The target was a nucleotidyltransferase, possibly a single domain of it.

Target sequence: MTDDRMYLQDILDRFSRIEVYTKGGKTEFLQSSLIQDGVIRCFEVIGEAVKLLSPELRQTYSDIPWRRIAGFRDVLIHNYAGINLEEVWNVVEYNLPDLKSKIVQILSK

Starting nanobody, numbered sequentially rather than by an antibody scheme: QLQLVESGGGLVQAGGSMRLSCAASRNIVEFVFGWHRQAPGKQRELVAKIRGEPTTEADSVKGRFTISRDNTKNTVYLQMNSLKVEDTAVYYCAASDLEYIRFYWGQGTQVTVSS

Computed backbone of the complex, before any changes:
């Protein structure tokens, strides 16, 4: 297993955790600080793992927005304004399935 | 930088059908689209989502609502069949691009289902 494959597996595992945490839907997510904290922590770990991927892998799969994924925390969390929970949910709902699928495809090779 | 305009809403009898349209101000190929709705006093909820195939529909509308897109017309549609009074809501078109992970919303169109 290469270092890149280990980091990709970490990313995939955390996408899968987010799916488990959020299976109860938007209302539950907005009402539970436990679920919110878990999802946000998963995005932080994903962002760090993306930063550890080799430049060569990122260039090979340049259709994946690696910089945006690595920056999810900065986009979703504001130090003074608090957490934009609606935007966190929008990422989970709109973008996560496609991003997860792309990671699965890389790992299947 | 993406503008979304919904149309096609109005009054319809229960059991009836209606088609909503969402016109985008530019090419939509790289966008994921969704239809959301918000009934009075309720949270806005996803109704259907499309990037390509397969589409995703909320359980409450599965089998009755179909989302589709026409990239040549830069338009996304929601076909609503077998409408129920509980489908009454303002319906919003939303889009997210994968490159910037940014969200765009229309102003909404009212759908009212009478019994």
């Amino acid at each position: 297993m290469t270092d890149d494959r280990m980091y990709l597996q970490d990313i995939l595992d955390r996408f899968s955790r987010i799916e488990v945490y959020t299976k109860g839907g938007k209302t539950e997510f907005l009402q539970s600080s436990l679920i919110q904290d878990g999802v946000i922590r998963c995005f932080e770990v994903i962002g760090e793992a993306v930063k550890l991927l080799s430049p060569e892998l990122r260039q090979t799969y340049s259709d994946i927005p690696w910089r945006r994924i690595a920056g999810f925390r900065d986009v979703l969390i504001h130090n003074y304004a608090g957490i934009n929970l609606e935007e966190v949910w929008n990422v989970v709902e709109y973008n996560l399935p496609d991003l997860k699928s792309k990671i699965v495809q890389i790992l299947s090779k | 930088q993406l503008q979304l305009v919904e149309s096609g809403g109005g009054l319809v009898q229960a059991g009836g059908s209606m088609r909503l349209s969402c016109a985008a101000s530019r090419n939509i190929v790289e966008f994921v689209f969704g239809w959301h709705r918000q009934a009075p006093g309720k949270q806005r909820e996803l109704v259907a989502k499309i990037r390509g195939e397969p589409t995703t529909e909320a359980d409450s509308v599965k089998g009755r609502f179909t989302i589709s897109r026409d990239n040549t017309k830069n338009t996304v549609y929601l076909q609503m069949n077998s409408l129920k009074v509980e489908d009454t809501a303002v319906y919003y078109c939303a889009a997210s691009d994968l490159e910037y992970i940014r969200f765009y919303w229309g102003q909404g169109t009212q759908v009212t289902v009478s019994s």

All structures and binding effects described here were computed, not measured.

Ser96→Asn and Leu98→Gln, both in CDR3, left the binder's predicted hold on the target far tighter than at the start. Asn96, like the serine, lay against target Tyr94 and hydrogen-bonded to target Asn95. Gln98 still touched target Asp98, but its amide added a hydrogen bond to the backbone of target Tyr94, which a leucine side chain cannot make. Binder Lys49 also gained a salt bridge to target Glu93. Neither mutation could be credited alone, and both entered the parent sequence.

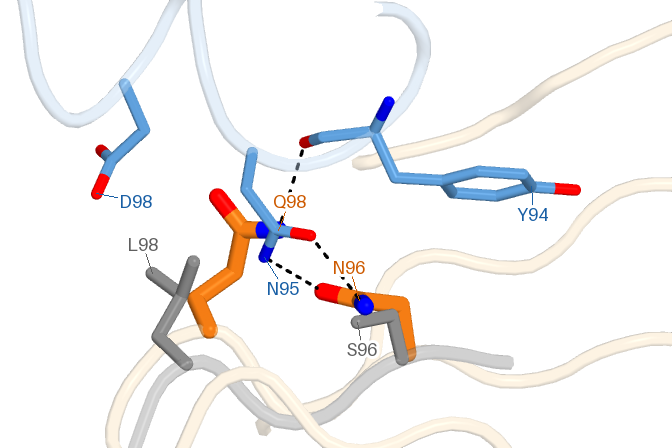
Ser96→Asn and Leu98→Gln beside target Tyr94, Asn95 and Asp98, with old side chains gray, new ones orange and target residues blue. Here and below, any dashes link polar atoms that lie close in one sampled model; the text counts only contacts that most of the models share.

When Asn96→Leu and Ile101→His were introduced into the parent sequence, predicted binding declined sharply, and the binder could not be placed reliably. Leucine lacked the amide that had bonded to target Asn95. Ile101 had nestled among target Pro65, Arg68, Phe72 and Asn95, a partly nonpolar patch that may have suited histidine poorly. Both mutations were dropped.

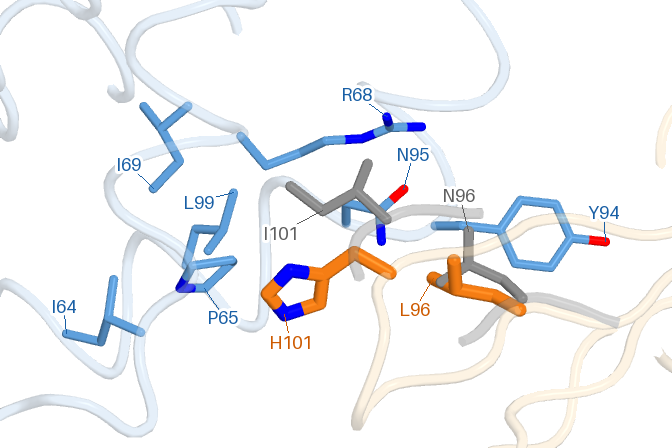
Asn96→Leu and Ile101→His laid onto the parent's pose, near target Pro65, Arg68, Tyr94 and Asn95.

The Tyr100→Ala, Phe103→Thr mutant was set against the parent sequence, and its computed binding was superior. Position 100 bonded to target Arg68 through its backbone, so alanine preserved that link without a ring. Phe103 had covered target Asn90, Val91 and Tyr94, whereas threonine met only Asn90. A small polar residue may have suited that neighbor, though the contacts did not explain the gain. This mutant became the parent sequence.

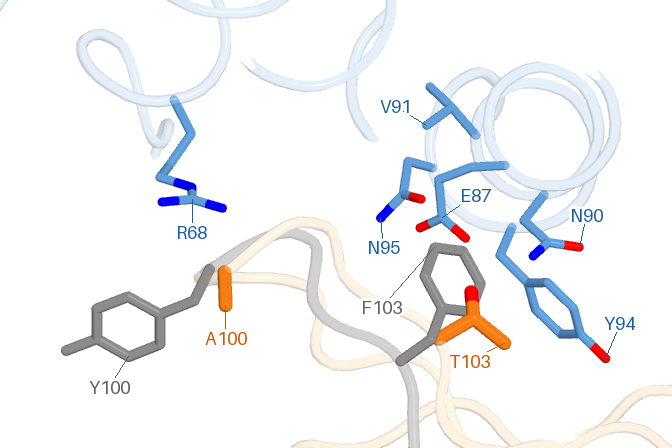
Tyr100→Ala and Phe103→Thr with target Arg68, Asn90, Val91 and Tyr94.

The prediction for Lys49→Val with Arg51→Glu, in CDR2, was greatly weakened binding, with no trustworthy complex. Lys49 had formed a salt bridge with target Glu93, and Arg51 with target Asp98. Valine removed one positive charge and glutamate reversed the other, probably spoiling the match to this acidic surface. The parent sequence stood.

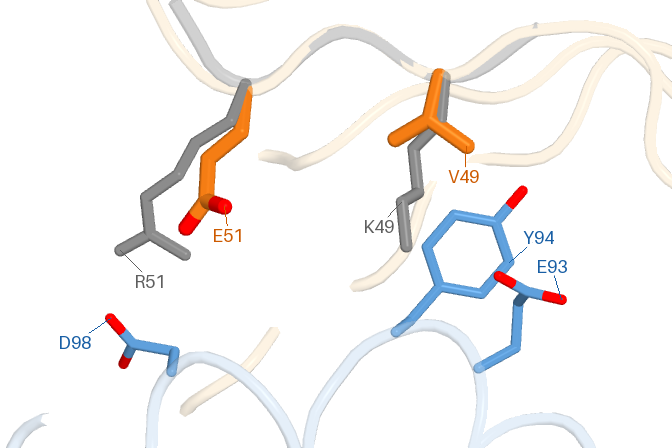
Lys49→Val and Arg51→Glu overlaid on the parent's pose, facing target Glu93, Tyr94 and Asp98.

The modeled complex suggested that Ala100→Glu with Ile101→Met left binding about level with the parent sequence. Despite its opposite charge, Glu100 only grazed target Arg68, and the backbone hydrogen bond there disappeared. Flexible Met101 occupied much the same patch as isoleucine, trading target Phe72 for Ile69 and Leu99. Neither mutation was kept.

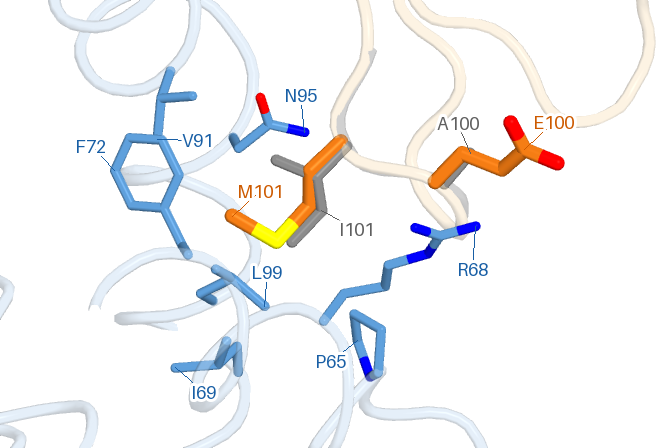
Ala100→Glu and Ile101→Met among target Pro65, Arg68, Ile69, Phe72 and Leu99.

Phe31→Leu, Glu99→Gln and Ala100→Leu made the modeled hold tighter than that of the parent sequence. Glu99 had merely brushed target Pro65 and Arg68, while Gln99 hydrogen-bonded to the backbone of target Asp63, an acidic spot that plausibly favored a neutral amide. Position 31 in CDR1 had no lasting target contact before or after, and Leu100 gave up the backbone bond to Arg68. Their separate contributions were unresolved, and all three were carried forward.

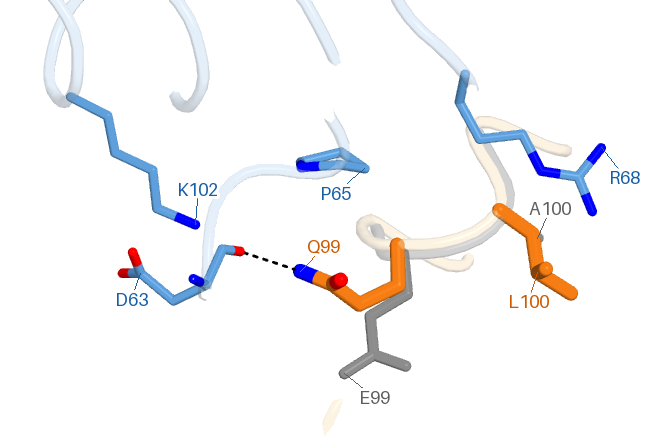
Glu99→Gln and Ala100→Leu near target Asp63, Pro65, Arg68 and Lys102.

When Asn96→Thr and Leu100→Trp were put into the parent sequence, expected binding fell steeply, and no dependable pose emerged. The shorter, branched threonine may have missed the hydrogen bond to target Asn95. Leu100 had scarcely reached target Arg68, so there was little contact to lose there, although tryptophan's bulk could have disturbed the loop. The mutant was discarded.

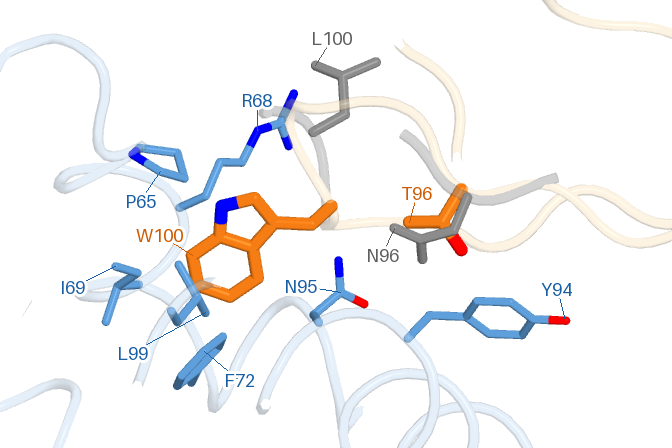
Asn96→Thr and Leu100→Trp placed on the parent's pose, with target Arg68, Phe72, Tyr94 and Asn95.

The Val32→Tyr, Leu100→Glu mutant was compared with the parent sequence, and its predicted binding was essentially indistinguishable. In CDR1, Val32 had leaned on target Tyr94, while the larger tyrosine rested on target Asp98 instead, perhaps an even exchange. Glu100 again hardly engaged target Arg68. Binder Gln43 gained a hydrogen bond to target Thr27, but the parent sequence was retained.

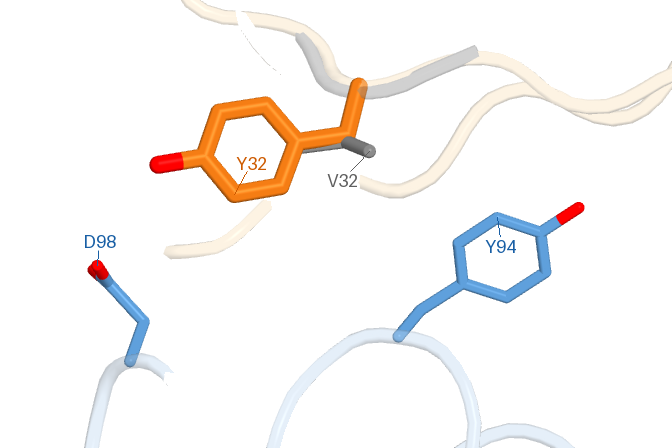
Val32→Tyr beside target Tyr94 and Asp98.

Asn96→Ser with Thr103→Ala was expected to weaken binding greatly relative to the parent sequence. Local contacts did not explain this, since Ser96 still engaged target Tyr94 and Asn95, and Ala103 still met target Asn90. Elsewhere, binder Gln43 came away from target Leu30 and binder Gln98 from target Asp98, suggesting that the smaller side chains seated the binder differently. Neither was adopted.

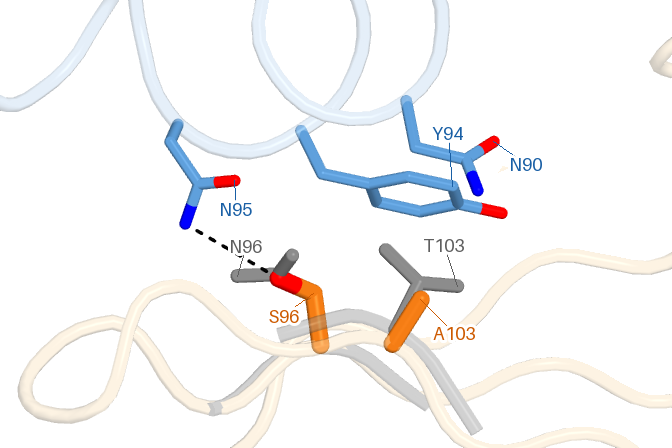
Asn96→Ser and Thr103→Ala with target Asn90, Tyr94 and Asn95.

The model indicated that Gln99→Arg with Thr103→Val bound far more loosely than the parent sequence. Arg99 lost the hydrogen bond to the backbone of target Asp63 and only skimmed that region, forming no salt bridge. Val103 stayed against target Asn90, matching threonine's shape without its hydroxyl. Either change in polar chemistry could have mattered, and both were dropped.

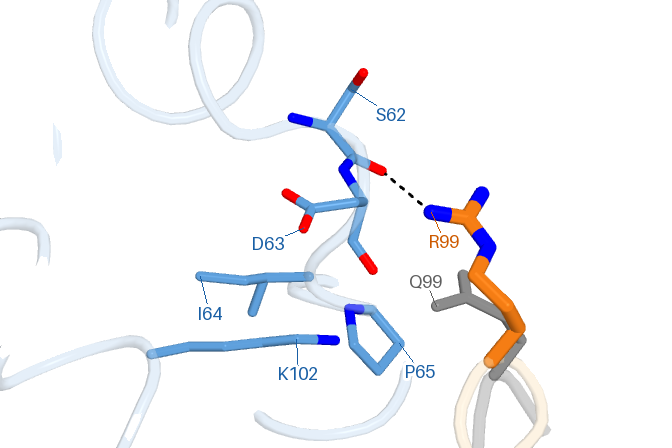
Gln99→Arg near target Ser62, Asp63 and Pro65.

Ala94→Ile, Asn96→Thr and Leu100→Val left the predicted grip much looser than the parent's. Binder Ile94 pressed against target Tyr94, which alanine had hardly reached, and Val100 restored a backbone bond to target Arg68. Thr96, however, kept its contact with Tyr94 but lost the hydrogen bond to target Asn95. That loss may have outweighed the additions. The parent sequence was unchanged.

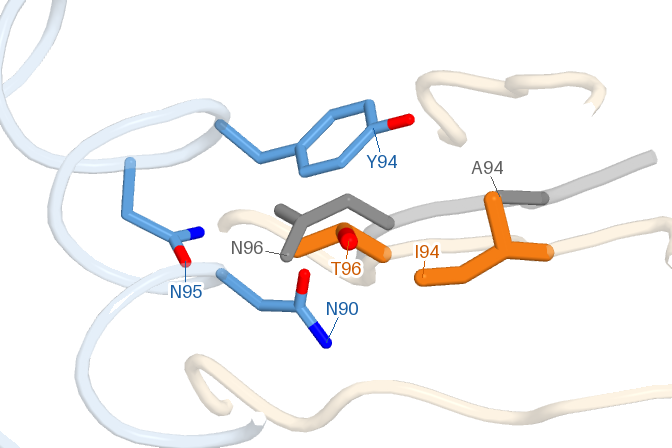
Ala94→Ile and Asn96→Thr beside target Asn90, Tyr94 and Asn95.

When Gly34→Leu, Gln99→Trp and Leu100→Glu were introduced into the parent sequence, computed binding dropped heavily, leaving the binder's placement uncertain. The backbone of Gly34 in CDR1 had hydrogen-bonded to target Tyr94, an approach that probably left little room for leucine. Trp99 also removed the amide that had reached target Asp63. None was retained.

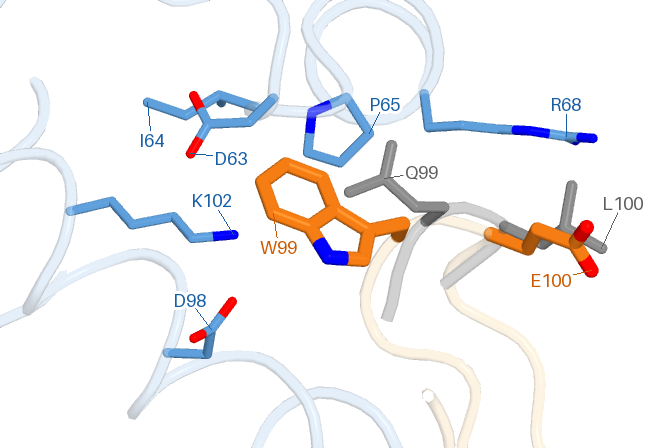
Gln99→Trp and Leu100→Glu superimposed on the parent's pose, near target Asp63, Pro65 and Arg68.

The Gly34→Ala, Gln98→Tyr mutant was weighed against the parent sequence, and its modeled binding was far inferior. Ala34 touched target Tyr94 without glycine's backbone hydrogen bond, and framework His36 of the binder stopped packing against that ring, so even a methyl group may have crowded the site. Tyr98 spread over target Pro65, Asp98 and Leu99 but forfeited the bond to the Tyr94 backbone. The mutant was set aside.

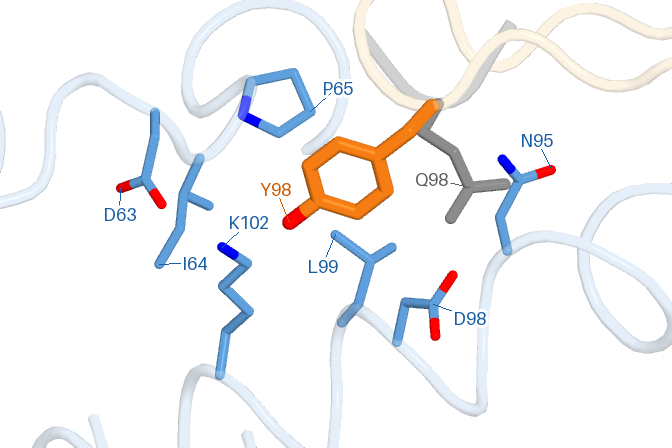
Gln98→Tyr among target Pro65, Asn95, Asp98 and Leu99.

The prediction for Arg51→His with Gln99→Trp was much weaker binding than the parent's. The shorter, mostly neutral His51 lost the salt bridge to target Asp98. Trp99 left target Asp63 for a largely hydrophobic patch including target Phe43, Ile69, Phe72 and Val91. Meanwhile, binder Gln43 and Arg44 lost their contacts with target Leu30 and Lys26, respectively. The new packing apparently did not repay these losses, and the parent sequence stood.

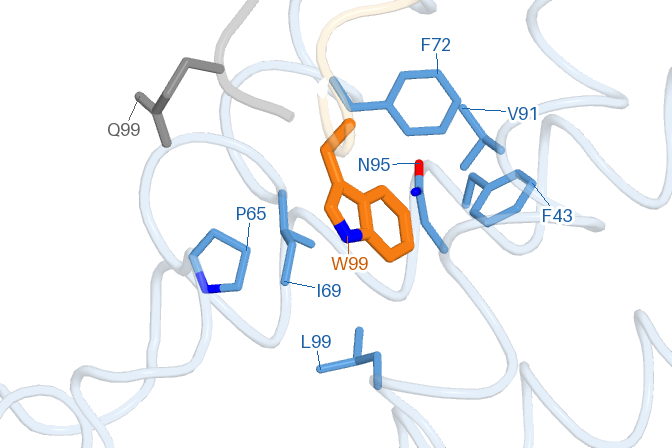
Gln99→Trp, with the parent laid onto the mutant's pose, among target Phe43, Ile69, Phe72 and Val91.

Modeling suggested that Asn96→Tyr with Gln98→His loosened binding severely against the parent sequence, and it gave no credible arrangement of the two chains. Rings replaced the amides that had hydrogen-bonded to target Asn95 and the backbone of target Tyr94, and probably could not reproduce that geometry in the space available. Both mutations were discarded.

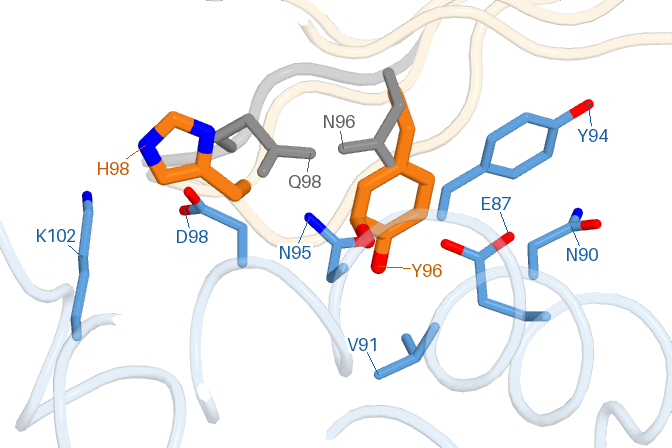
Asn96→Tyr and Gln98→His with target Asn90, Tyr94, Asn95 and Asp98.

Arg51→His and Thr103→Ile left the computed hold looser than that of the parent sequence. His51 again fell short of a salt bridge with target Asp98. Ile103 reached target Tyr94 as well as Asn90, while binder Gln43 parted from target Leu30. The missing charge pair was a plausible cause, though it was not isolated. Neither mutation was kept.

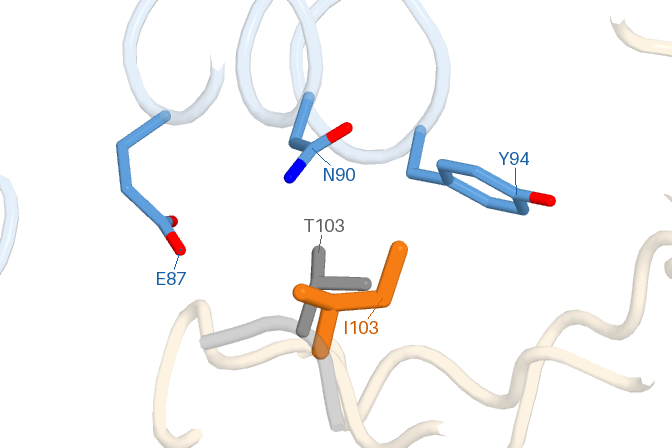
Thr103→Ile beside target Glu87, Asn90 and Tyr94.

The best design overall carried Phe31→Leu, Ser96→Asn, Leu98→Gln, Glu99→Gln, Tyr100→Leu and Phe103→Thr. Its interface was modeled with confidence, and its predicted binding was far better than the starting nanobody's.

Final sequence: QLQLVESGGGLVQAGGSMRLSCAASRNIVELVFGWHRQAPGKQRELVAKIRGEPTTEADSVKGRFTISRDNTKNTVYLQMNSLKVEDTAVYYCAANDQQLIRTYWGQGTQVTVSS

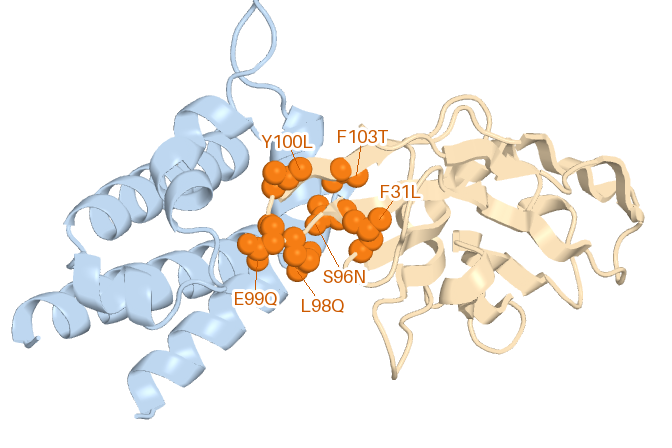
The whole final complex, with the target pale blue, the binder pale orange and side chains that differ from the start as orange spheres.

The predictions favored a binder that surrounded target Tyr94, using Val32, His36, Lys49 and Asn96 for packing and glycine at 34 for a close backbone approach. In CDR3 they favored neutral amides: Asn96 for target Asn95, Gln98 for the backbone of target Tyr94 and Gln99 for the backbone of target Asp63. Long, positive side chains at binder positions 49 and 51 matched target Glu93 and Asp98. Isoleucine or methionine at 101 suited the patch around target Pro65 and Val91, and threonine at 103 suited target Asn90. Binder framework residues 43 to 45 added contacts with target Lys26, Thr27 and Leu30, while the side chains at binder positions 31 and 100 made little contact.

The changes to avoid, by these predictions, were enlarging Gly34, replacing the CDR3 amides, removing the positive charges of CDR2 and making position 103 nonpolar. Because mutations always came in combination, each preference remained an inference. Across the mutants, extra hydrophobic contact did not improve predicted binding when it came with the loss of those hydrogen bonds or salt bridges.